Mutations in a minibinder designed against 4-hydroxybenzoyl-CoA thioesterase

The target was a bacterial 4-hydroxybenzoyl-CoA thioesterase.

Target sequence: MKEVILPYTVPYADTDQMSVVYYANYFVYFERLRNELIRSSGRSYREIEASGLRFPVIEAHCEYFKSALYDDRIEIRGRIAVVEGGRFRVDYRVMRGEEVLVTGHTWHLCISHEGRPRRLPPDILKLAAEQA

Starting binder sequence: GLRIIIRLAAPEPSVEAFDAEGRPLPASARRIDDGKLVEVLIDLPDLGNLTMPEVFDLDSNGKVTKVERIRN

A model of the two together, with the target as the first chain:
């Protein structure tokens, strides 16, 4: 299986007064990873939206094992792990070296801008097949 | 470890949080801004001796648009 990898150095802005990343900010990391993941299909998410589609999040899961700290060099890694009809799941892990800090996943539905279900586009299906 | 689960597709949004022992933690979710955002509040386990409740907003793309700390 292949993952998309987003290197990231933790800034002060992500951390609380204890230099620990806020739990909510891992969802920001997932979103950033998702943008790069989709771009690896050949189109940015912005381009997909312009074509009339959206991939809203319908569920988000996060499990925290260890904290990321200010100035840590981390990697946000992710892949499309599951496709089920018009929905898909992205799996994530946040790494510091070989150490797994956080894992998670998000479920997405493919819809039109009017909110109607749509089939996943071929480039997303191809990306998912390469990553599963 | 700590687990957070957020459901956005149901008629009402929901959040569940569990500590490292699998015990549920207080958590709630509600729609705000004419349904455009989901506000999530979680009473998270402390880091050492501190309880750190977090409030944050999610949009339909899963973007966090606000993070706040609630004082104990």
């Amino acid at each position: 299986m292949k993952e998309v990898i987003l290197p990231y150095t933790v800034p002060y802005a992500d951390t609380d007064q204890m230099s620990v990343v806020y739990y909510a900010n891992y969802f920001v990391y997932f979103e950033r990873l998702r943008n790069e993941l989709i771009r690896s299909s050949g189109r940015s998410y912005r381009e997909i939206e312009a074509s009339g589609l959206r991939f809203p999040v319908i569920e988000a899961h996060c499990e925290y094992f260890k904290s990321a700290l200010y100035d840590d060099r981390i990697e946000i890694r992710g892949r499309i792990a599951v496709v089920e009809g018009g929905r898909f799941r992205v799996d994530y892990r946040v790494m510091r070296g070989e150490e797994v800090l956080v894992t998670g996943h998000t479920w997405h539905l493919c819809i039109s801008h009017e909110g109607r279900p749509r089939r996943l586009p071929p480039d997303i299906l191809k990306l998912a097949a390469e990553q599963a | 470890g700590l687990r957070i689960i957020i459901r956005l597709a149901a008629p009402e949004p929901s959040v569940e949080a569990f500590d490292a022992e699998g015990r549920p933690l207080p958590a709630s979710a509600r729609r705000i801004d004419d349904g455009k955002l989901v506000e999530v509040l979680i009473d998270l386990p402390d880091l050492g001796n501190l309880t750190m409740p977090e409030v944050f907003d999610l949009d339909s793309n899963g973007k966090v648009t606000k993070v706040e700390r609630i004082r104990n």

None of these binders was made or assayed; all structures and effects on binding are predictions.

Variant 1. The starting binder received L58I and V67I. Leu58, in strand 5, had no persistent target contact, while loop residue Val67 rested against target Tyr22 and Ala24. Swapped in together, the mutations boosted predicted binding, and this variant became the running best. Ile67 additionally reached target Asn25, while Ile58 stayed off the interface. Binder Ile4 gained contact with target Phe27, and binder Leu8 lost its packing against target Ile58. The larger aliphatic side chain at 67 may have fitted better, although neither mutation was isolated.

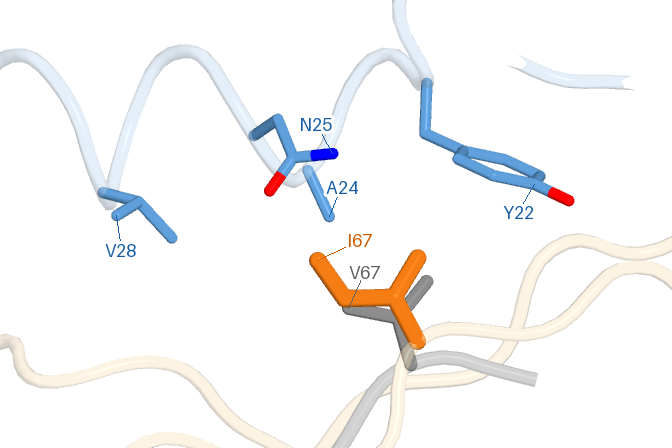
V67I beside target Tyr22, Ala24, Asn25 and Val28, with the old side chain gray, the new one orange and target residues blue. These views use one predicted model apiece and draw its polar contacts as dashes; some don't hold up in repeat predictions, and the text doesn't count them.

Variant 2. R7E, L44V and R69N were combined. Binder Arg7 (strand 1) formed a salt bridge with target Glu59, loop residue Leu44 touched target Tyr23, and Arg69 (strand 7) paired with target Asp16 and lay against target Tyr22. Under these mutations, predicted affinity did not move appreciably, and the running best was retained. Both salt bridges disappeared and Glu7 sat near the like-charged target Glu59, but Val44 and Asn69 kept their tyrosine contacts. The bridges may have contributed little, or renewed packing of binder Leu8 against target Ile58 may have compensated.

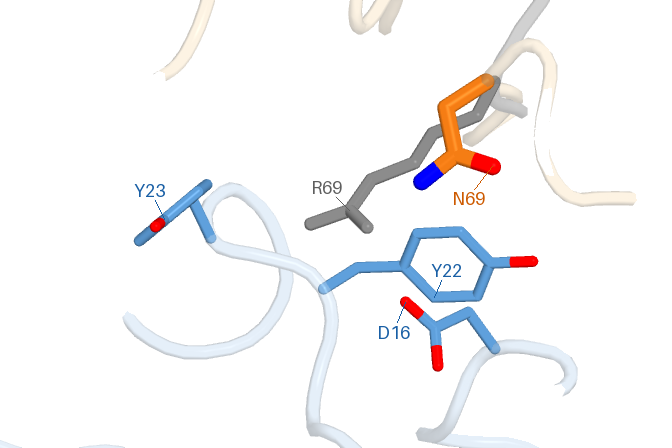
R69N beside target Asp16, Tyr22 and Tyr23.

Variant 3. G1S and L44I altered two binder loop residues: Gly1, which grazed target Glu63, Tyr64 and Phe65, and Leu44, which touched target Tyr23. The result was predicted to be a far looser binder than the running best and was discarded. It could not be placed reliably on the target, so contacts offered no explanation.

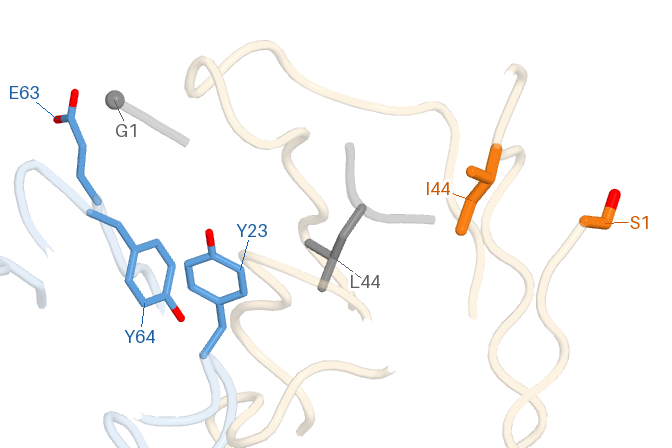
G1S and L44I overlaid on the earlier pose, with target Tyr23, Glu63 and Tyr64.

Variant 4. L44S replaced the leucine against target Tyr23, and G62Y replaced a strand 6 glycine that brushed target Phe27, Glu31, Arg34 and Val57. Introduced into the running best, the pair impaired modelled binding and was not kept. Tyr62 lay against target Arg34, Tyr45, Phe55 and His108, but Ser44 left the interface. Backbone hydrogen bonds from binder Ser60 to target Val57 and from binder Asn61 to target Arg34 also vanished. These losses plausibly outweighed the new aromatic packing.

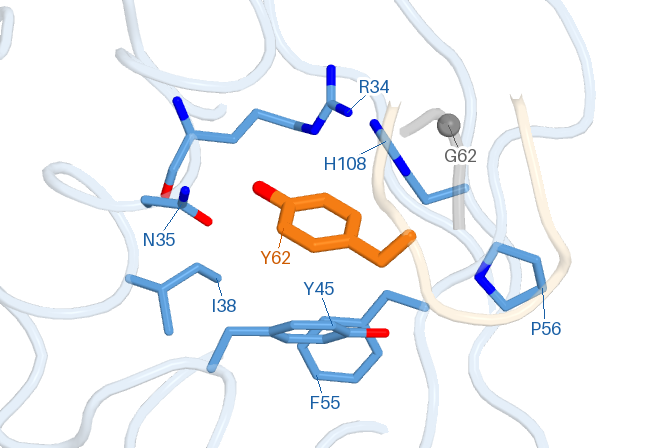
G62Y with the old binder overlaid on the new pose, near target Arg34, Tyr45, Phe55 and His108.

Variant 5. This variant carried L2K, R7I and I67V. Binder Leu2, in strand 1, touched target Tyr23 and Tyr64 and shared a backbone hydrogen bond with the latter. Arg7 paired with target Glu59, and Ile67 covered target Tyr22, Ala24 and Asn25. Under these mutations, predicted affinity moved sharply downward, and none was kept. No dependable binding mode emerged. A charge beside the two tyrosines may have been costly, but its effect could not be separated from the others.

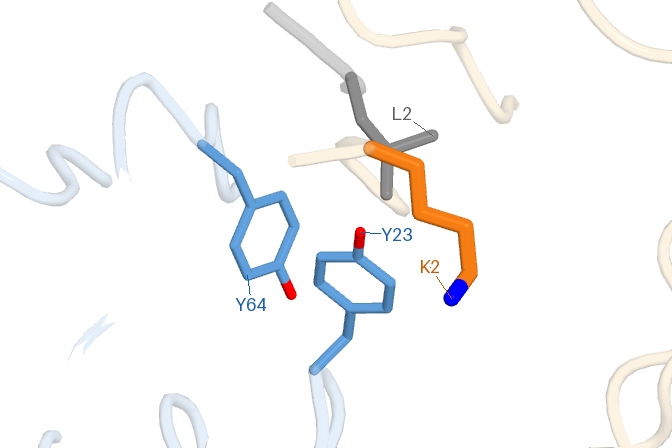
L2K overlaid on the earlier pose, with target Tyr23 and Tyr64.

Variant 6. G1R alone was evaluated, replacing the terminal glycine that skimmed target Glu63, Tyr64 and Phe65. The resulting binder was computed to be far looser than the running best and was set aside. Although arginine can pair with glutamate, the complex was too uncertain to show any such contact or to explain the loss.

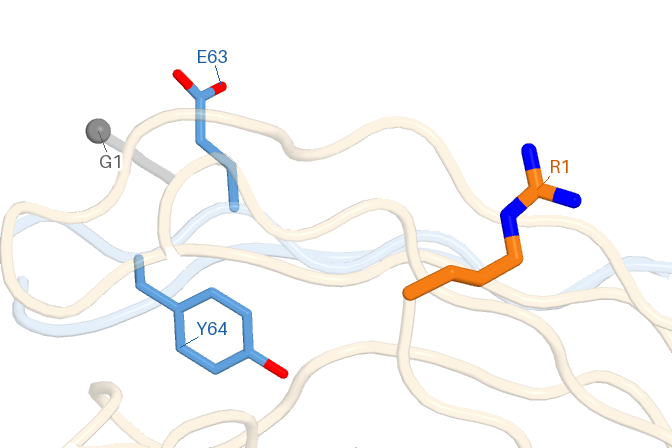
G1R overlaid on the earlier pose, with target Glu63 and Tyr64.

Variant 7. A9Y, L44V and R69W changed a loop alanine against target Ile58, the leucine against target Tyr23, and the arginine engaging target Asp16 and Tyr22. Swapped into the running best, they impaired predicted binding and were dropped. Tyr9 reached target Leu109, Val44 kept its contact, and Trp69 replaced the salt bridge with packing. Binder Ile4 lost target Phe27, and binder Ile67 lost target Asn25. Since variant 2 had tolerated Val44 and loss of this bridge, one or both bulky aromatics were the likelier cause.

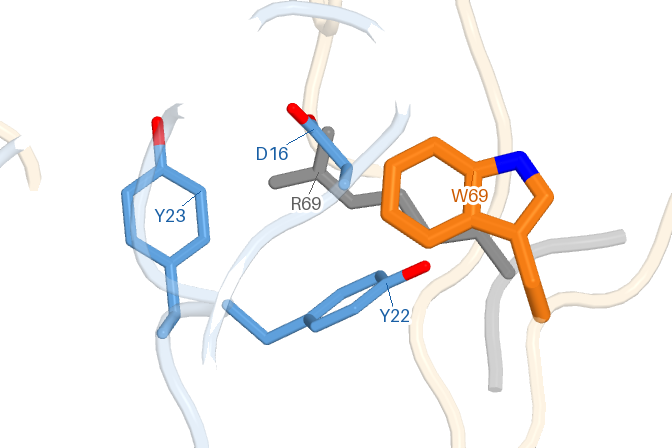
R69W beside target Asp16, Tyr22 and Tyr23.

Variant 8. I6V and I67S shortened two binder isoleucines. Ile6, in strand 1, touched target Phe27 and shared a backbone hydrogen bond with target Ala60; Ile67 covered target Tyr22, Ala24 and Asn25. Under this pair, modelled affinity moved downward, leaving the running best unchanged. Val6 kept the backbone bond but no longer reached the phenylalanine, and Ser67 made only glancing contacts. Reduced hydrophobic packing at either site could account for the decline.

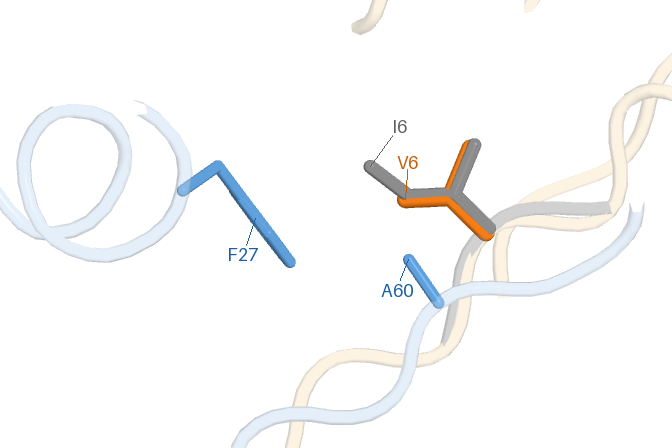
I6V beside target Phe27 and Ala60.

Variant 9. I6D alone replaced the same isoleucine beside target Phe27 and Ala60. The resulting binder was predicted to be much looser than the running best and was rejected. No reliable complex was obtained. Aspartate probably suited the site poorly, since its charge is costly to bury against an aromatic ring and it seldom favors strands.

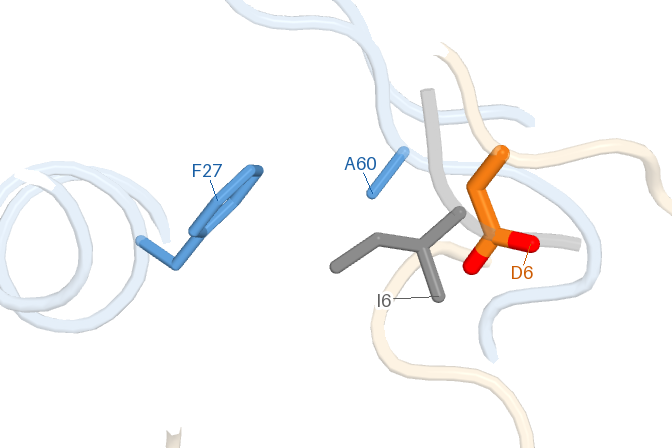
I6D overlaid on the earlier pose, with target Phe27 and Ala60.

Variant 10. R7E, E54R and F56V were combined. Binder Arg7 paired with target Glu59. In binder strand 5, Glu54 lay against target Tyr22 and Tyr23 and hydrogen-bonded to the backbone of target Tyr23 and Ala24, while Phe56 touched target Ala24 and Phe27. Placed in the running best, the mutations severely impaired predicted binding and were discarded. The binder's placement was uncertain. Because variant 2 had tolerated R7E, the likelier causes were loss of a hydrogen-bond acceptor at 54, reduced bulk at 56, or both.

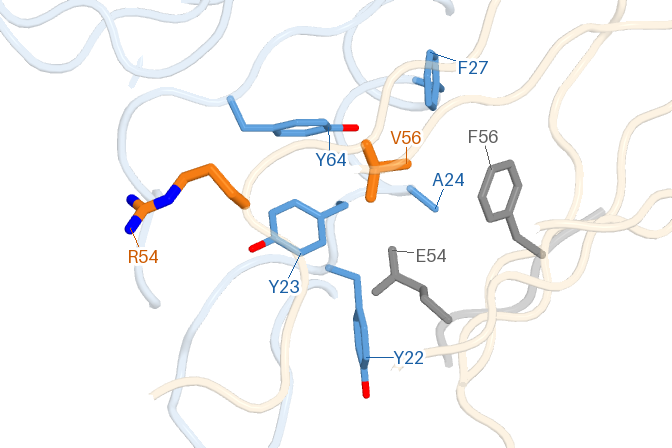
E54R and F56V overlaid on the earlier pose, with target Tyr22, Tyr23, Ala24 and Phe27.

Variant 11. N61Q lengthened a binder loop residue whose backbone hydrogen-bonded to target Arg34. Under this mutation, computed affinity stayed about level, and the running best stood. Gln61 preserved that bond and added packing and a hydrogen bond with target Tyr45. These contacts apparently brought little net benefit, perhaps because a longer side chain costs more to immobilize.

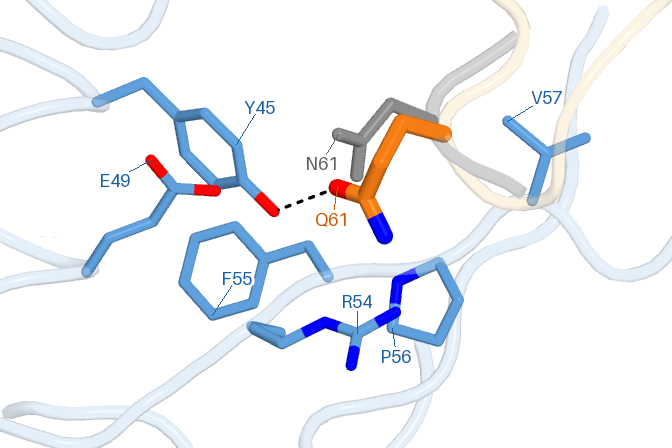
N61Q beside target Tyr45, Glu49, Arg54 and Val57.

Variant 12. F56D was evaluated alone, removing the strand 5 ring that met target Ala24 and Phe27. The resulting binder was predicted to be far looser than the running best and was not retained. Asp56 made no lasting contact, binder Glu54 lost its packing and hydrogen bond with target Tyr23, and binder Ile4 lost target Phe27. The phenylalanine thus appeared both to cover a nonpolar patch and to support neighboring contacts.

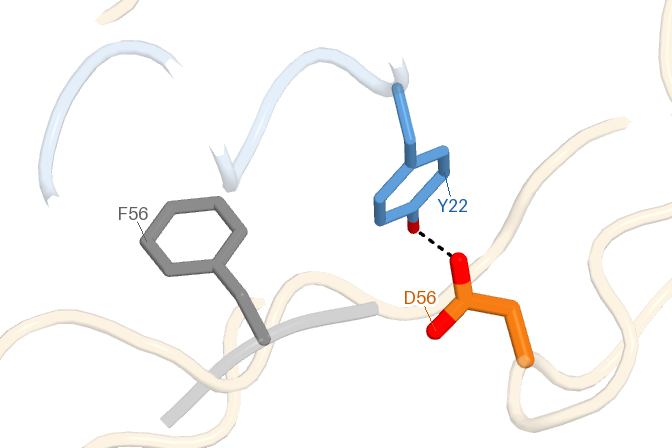
F56D with the old binder overlaid on the new pose, near target Tyr22.

Variant 13. E39H changed a binder strand 4 residue with no persistent target contact. Swapped into the running best, it boosted predicted binding and was carried forward. His39 also stayed off the interface, so direct contacts did not explain the gain; an effect on the binder's charge or fold was possible.

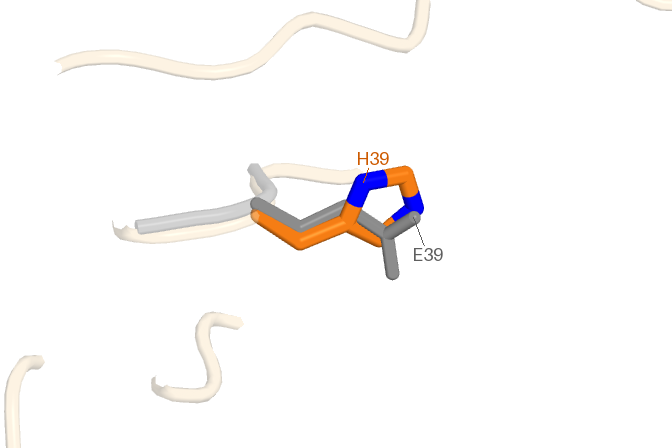
E39H, with no target residue near enough to be drawn.

Variant 14. G1H, I4F and I67Q came together. In the running best, the backbone of binder Gly1 hydrogen-bonded to target Glu63. Ile4 (strand 1) touched target Phe27 and Tyr64 and paired with the backbone of target Cys62, while Ile67 covered target Tyr22, Ala24 and Asn25. Under these mutations, expected affinity moved downward, and they were dropped. His1 lay against target Glu63 and Phe65, Phe4 exchanged target Phe27 for Tyr23, and Gln67 made only a hydrogen bond to target Asn25. Lost aliphatic packing at 4 or 67 was a plausible cause.

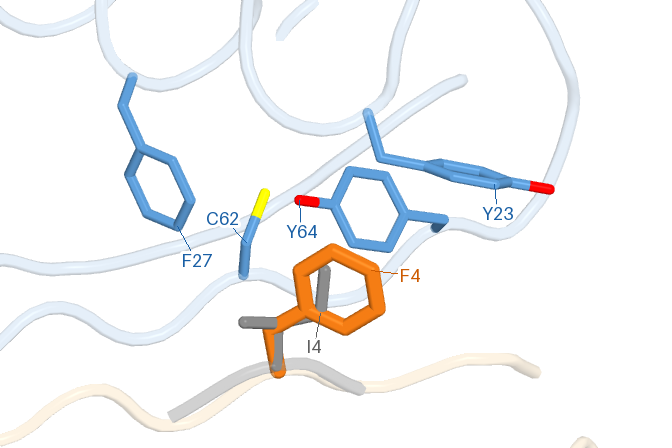
I4F beside target Tyr23, Phe27, Cys62 and Tyr64.

Variant 15. G1R, A9G and P53K were evaluated together. Binder Gly1 hydrogen-bonded to target Glu63, Ala9 had packing and a backbone bond with target Ile58, and Pro53 (strand 5) lacked stable target contact. The result was predicted to be a tighter binder than the running best and replaced it. Arg1 formed a salt bridge with target Glu63 and lay against target Phe65. Gly9 kept the backbone bond, binder Leu8 took over packing against target Ile58, and Lys53 remained off the interface. The bridge may have helped, but given variant 6, any benefit from Arg1 apparently depended on Gly9, Lys53 or the earlier His39.

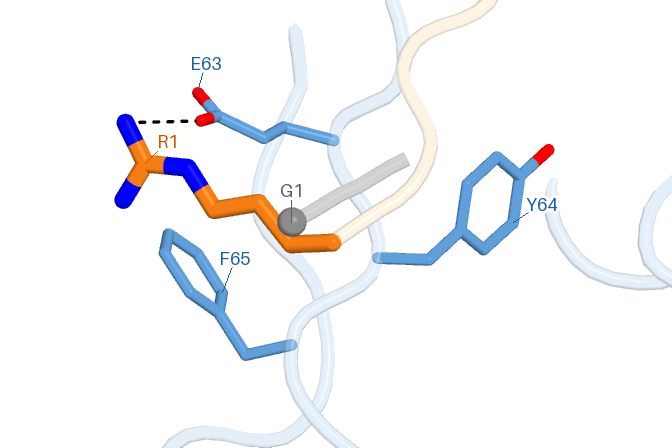
G1R beside target Glu63, Tyr64 and Phe65.

Variant 16. L2Y and I67N replaced the leucine against target Tyr23 and Tyr64 and the isoleucine over target Tyr22, Ala24 and Asn25. Introduced into the running best, they impaired modelled binding and were not kept. Tyr2 preserved the leucine's contacts, while Asn67 hydrogen-bonded to target Asn25 but lost target Ala24. Binder Ile4 also lost target Phe27, and binder Asn61 its bond to target Tyr45. As in variants 8 and 14, a polar residue at 67 may have been a poor substitute for nonpolar packing.

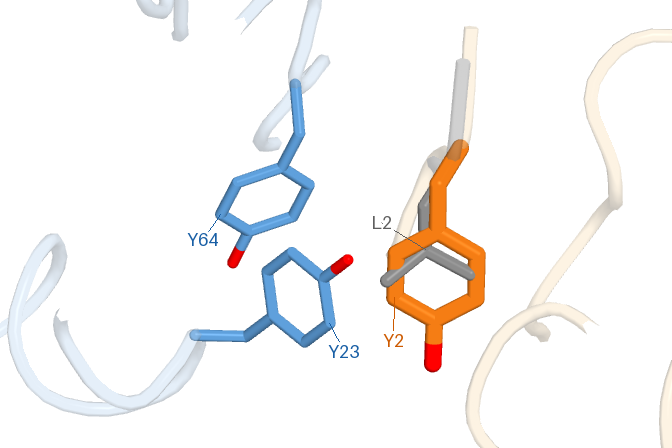
L2Y beside target Tyr23 and Tyr64.

Variant 17. R1Q, L2F and E54K changed the arginine paired with target Glu63, the leucine against target Tyr23 and Tyr64, and the glutamate bonded to the backbone of target Tyr23 and Ala24. Under these mutations, predicted affinity fell steeply, and the running best was retained. Gln1 replaced the salt bridge with a hydrogen bond, Phe2 lost target Tyr23, and Lys54 disengaged from the target. Lysine's side chain cannot accept hydrogen bonds from backbone amides, which suggested a cause shared with variant 10, although position 54 was never changed alone.

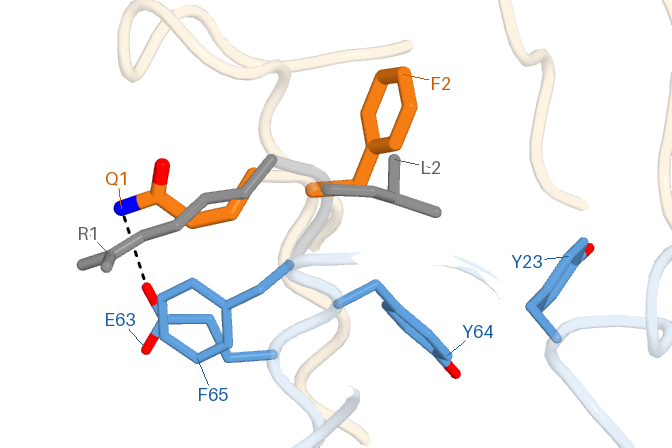
L2F and R1Q beside target Tyr23, Glu63, Tyr64 and Phe65.

The best design overall was variant 15, which carried G1R, A9G, E39H, P53K, L58I and V67I. It was predicted to bind far better than the starting binder, and its interface was modelled with confidence.

Final binder sequence: RLRIIIRLGAPEPSVEAFDAEGRPLPASARRIDDGKLVHVLIDLPDLGNLTMKEVFDIDSNGKVTKIERIRN

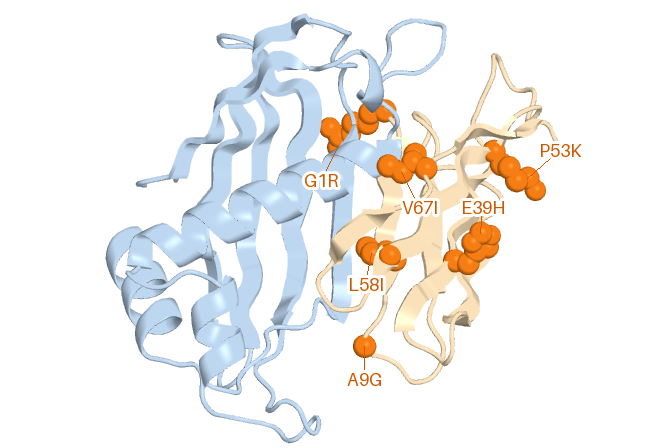
The whole final complex, with the target pale blue, the binder pale orange and side chains that differ from the start as orange spheres.

Taken together, the predictions favored a binder whose first strand and adjoining loop paired with the target backbone at Ile58, Ala60, Cys62 and Tyr64. Aliphatic side chains at binder positions 2, 4 and 6 met the aromatic surface of target Tyr23, Phe27 and Tyr64. Around target residues 22 to 25, the preferred binder residues were a hydrogen-bond acceptor (Glu54), a large hydrophobic ring (Phe56) and a branched aliphatic side chain (Ile67). The salt bridges of binder Arg7 and Arg69 appeared dispensable, and Arg1 was favored only alongside other mutations.

The predictions most clearly disfavored aspartate at binder positions 6 and 56. Combined mutations also argued against positive charge at 54 and polar residues at 67, and every variant that introduced phenylalanine, tyrosine or tryptophan was predicted to bind less well. Preserving backbone pairing and close nonpolar packing appeared to matter more than adding contacts.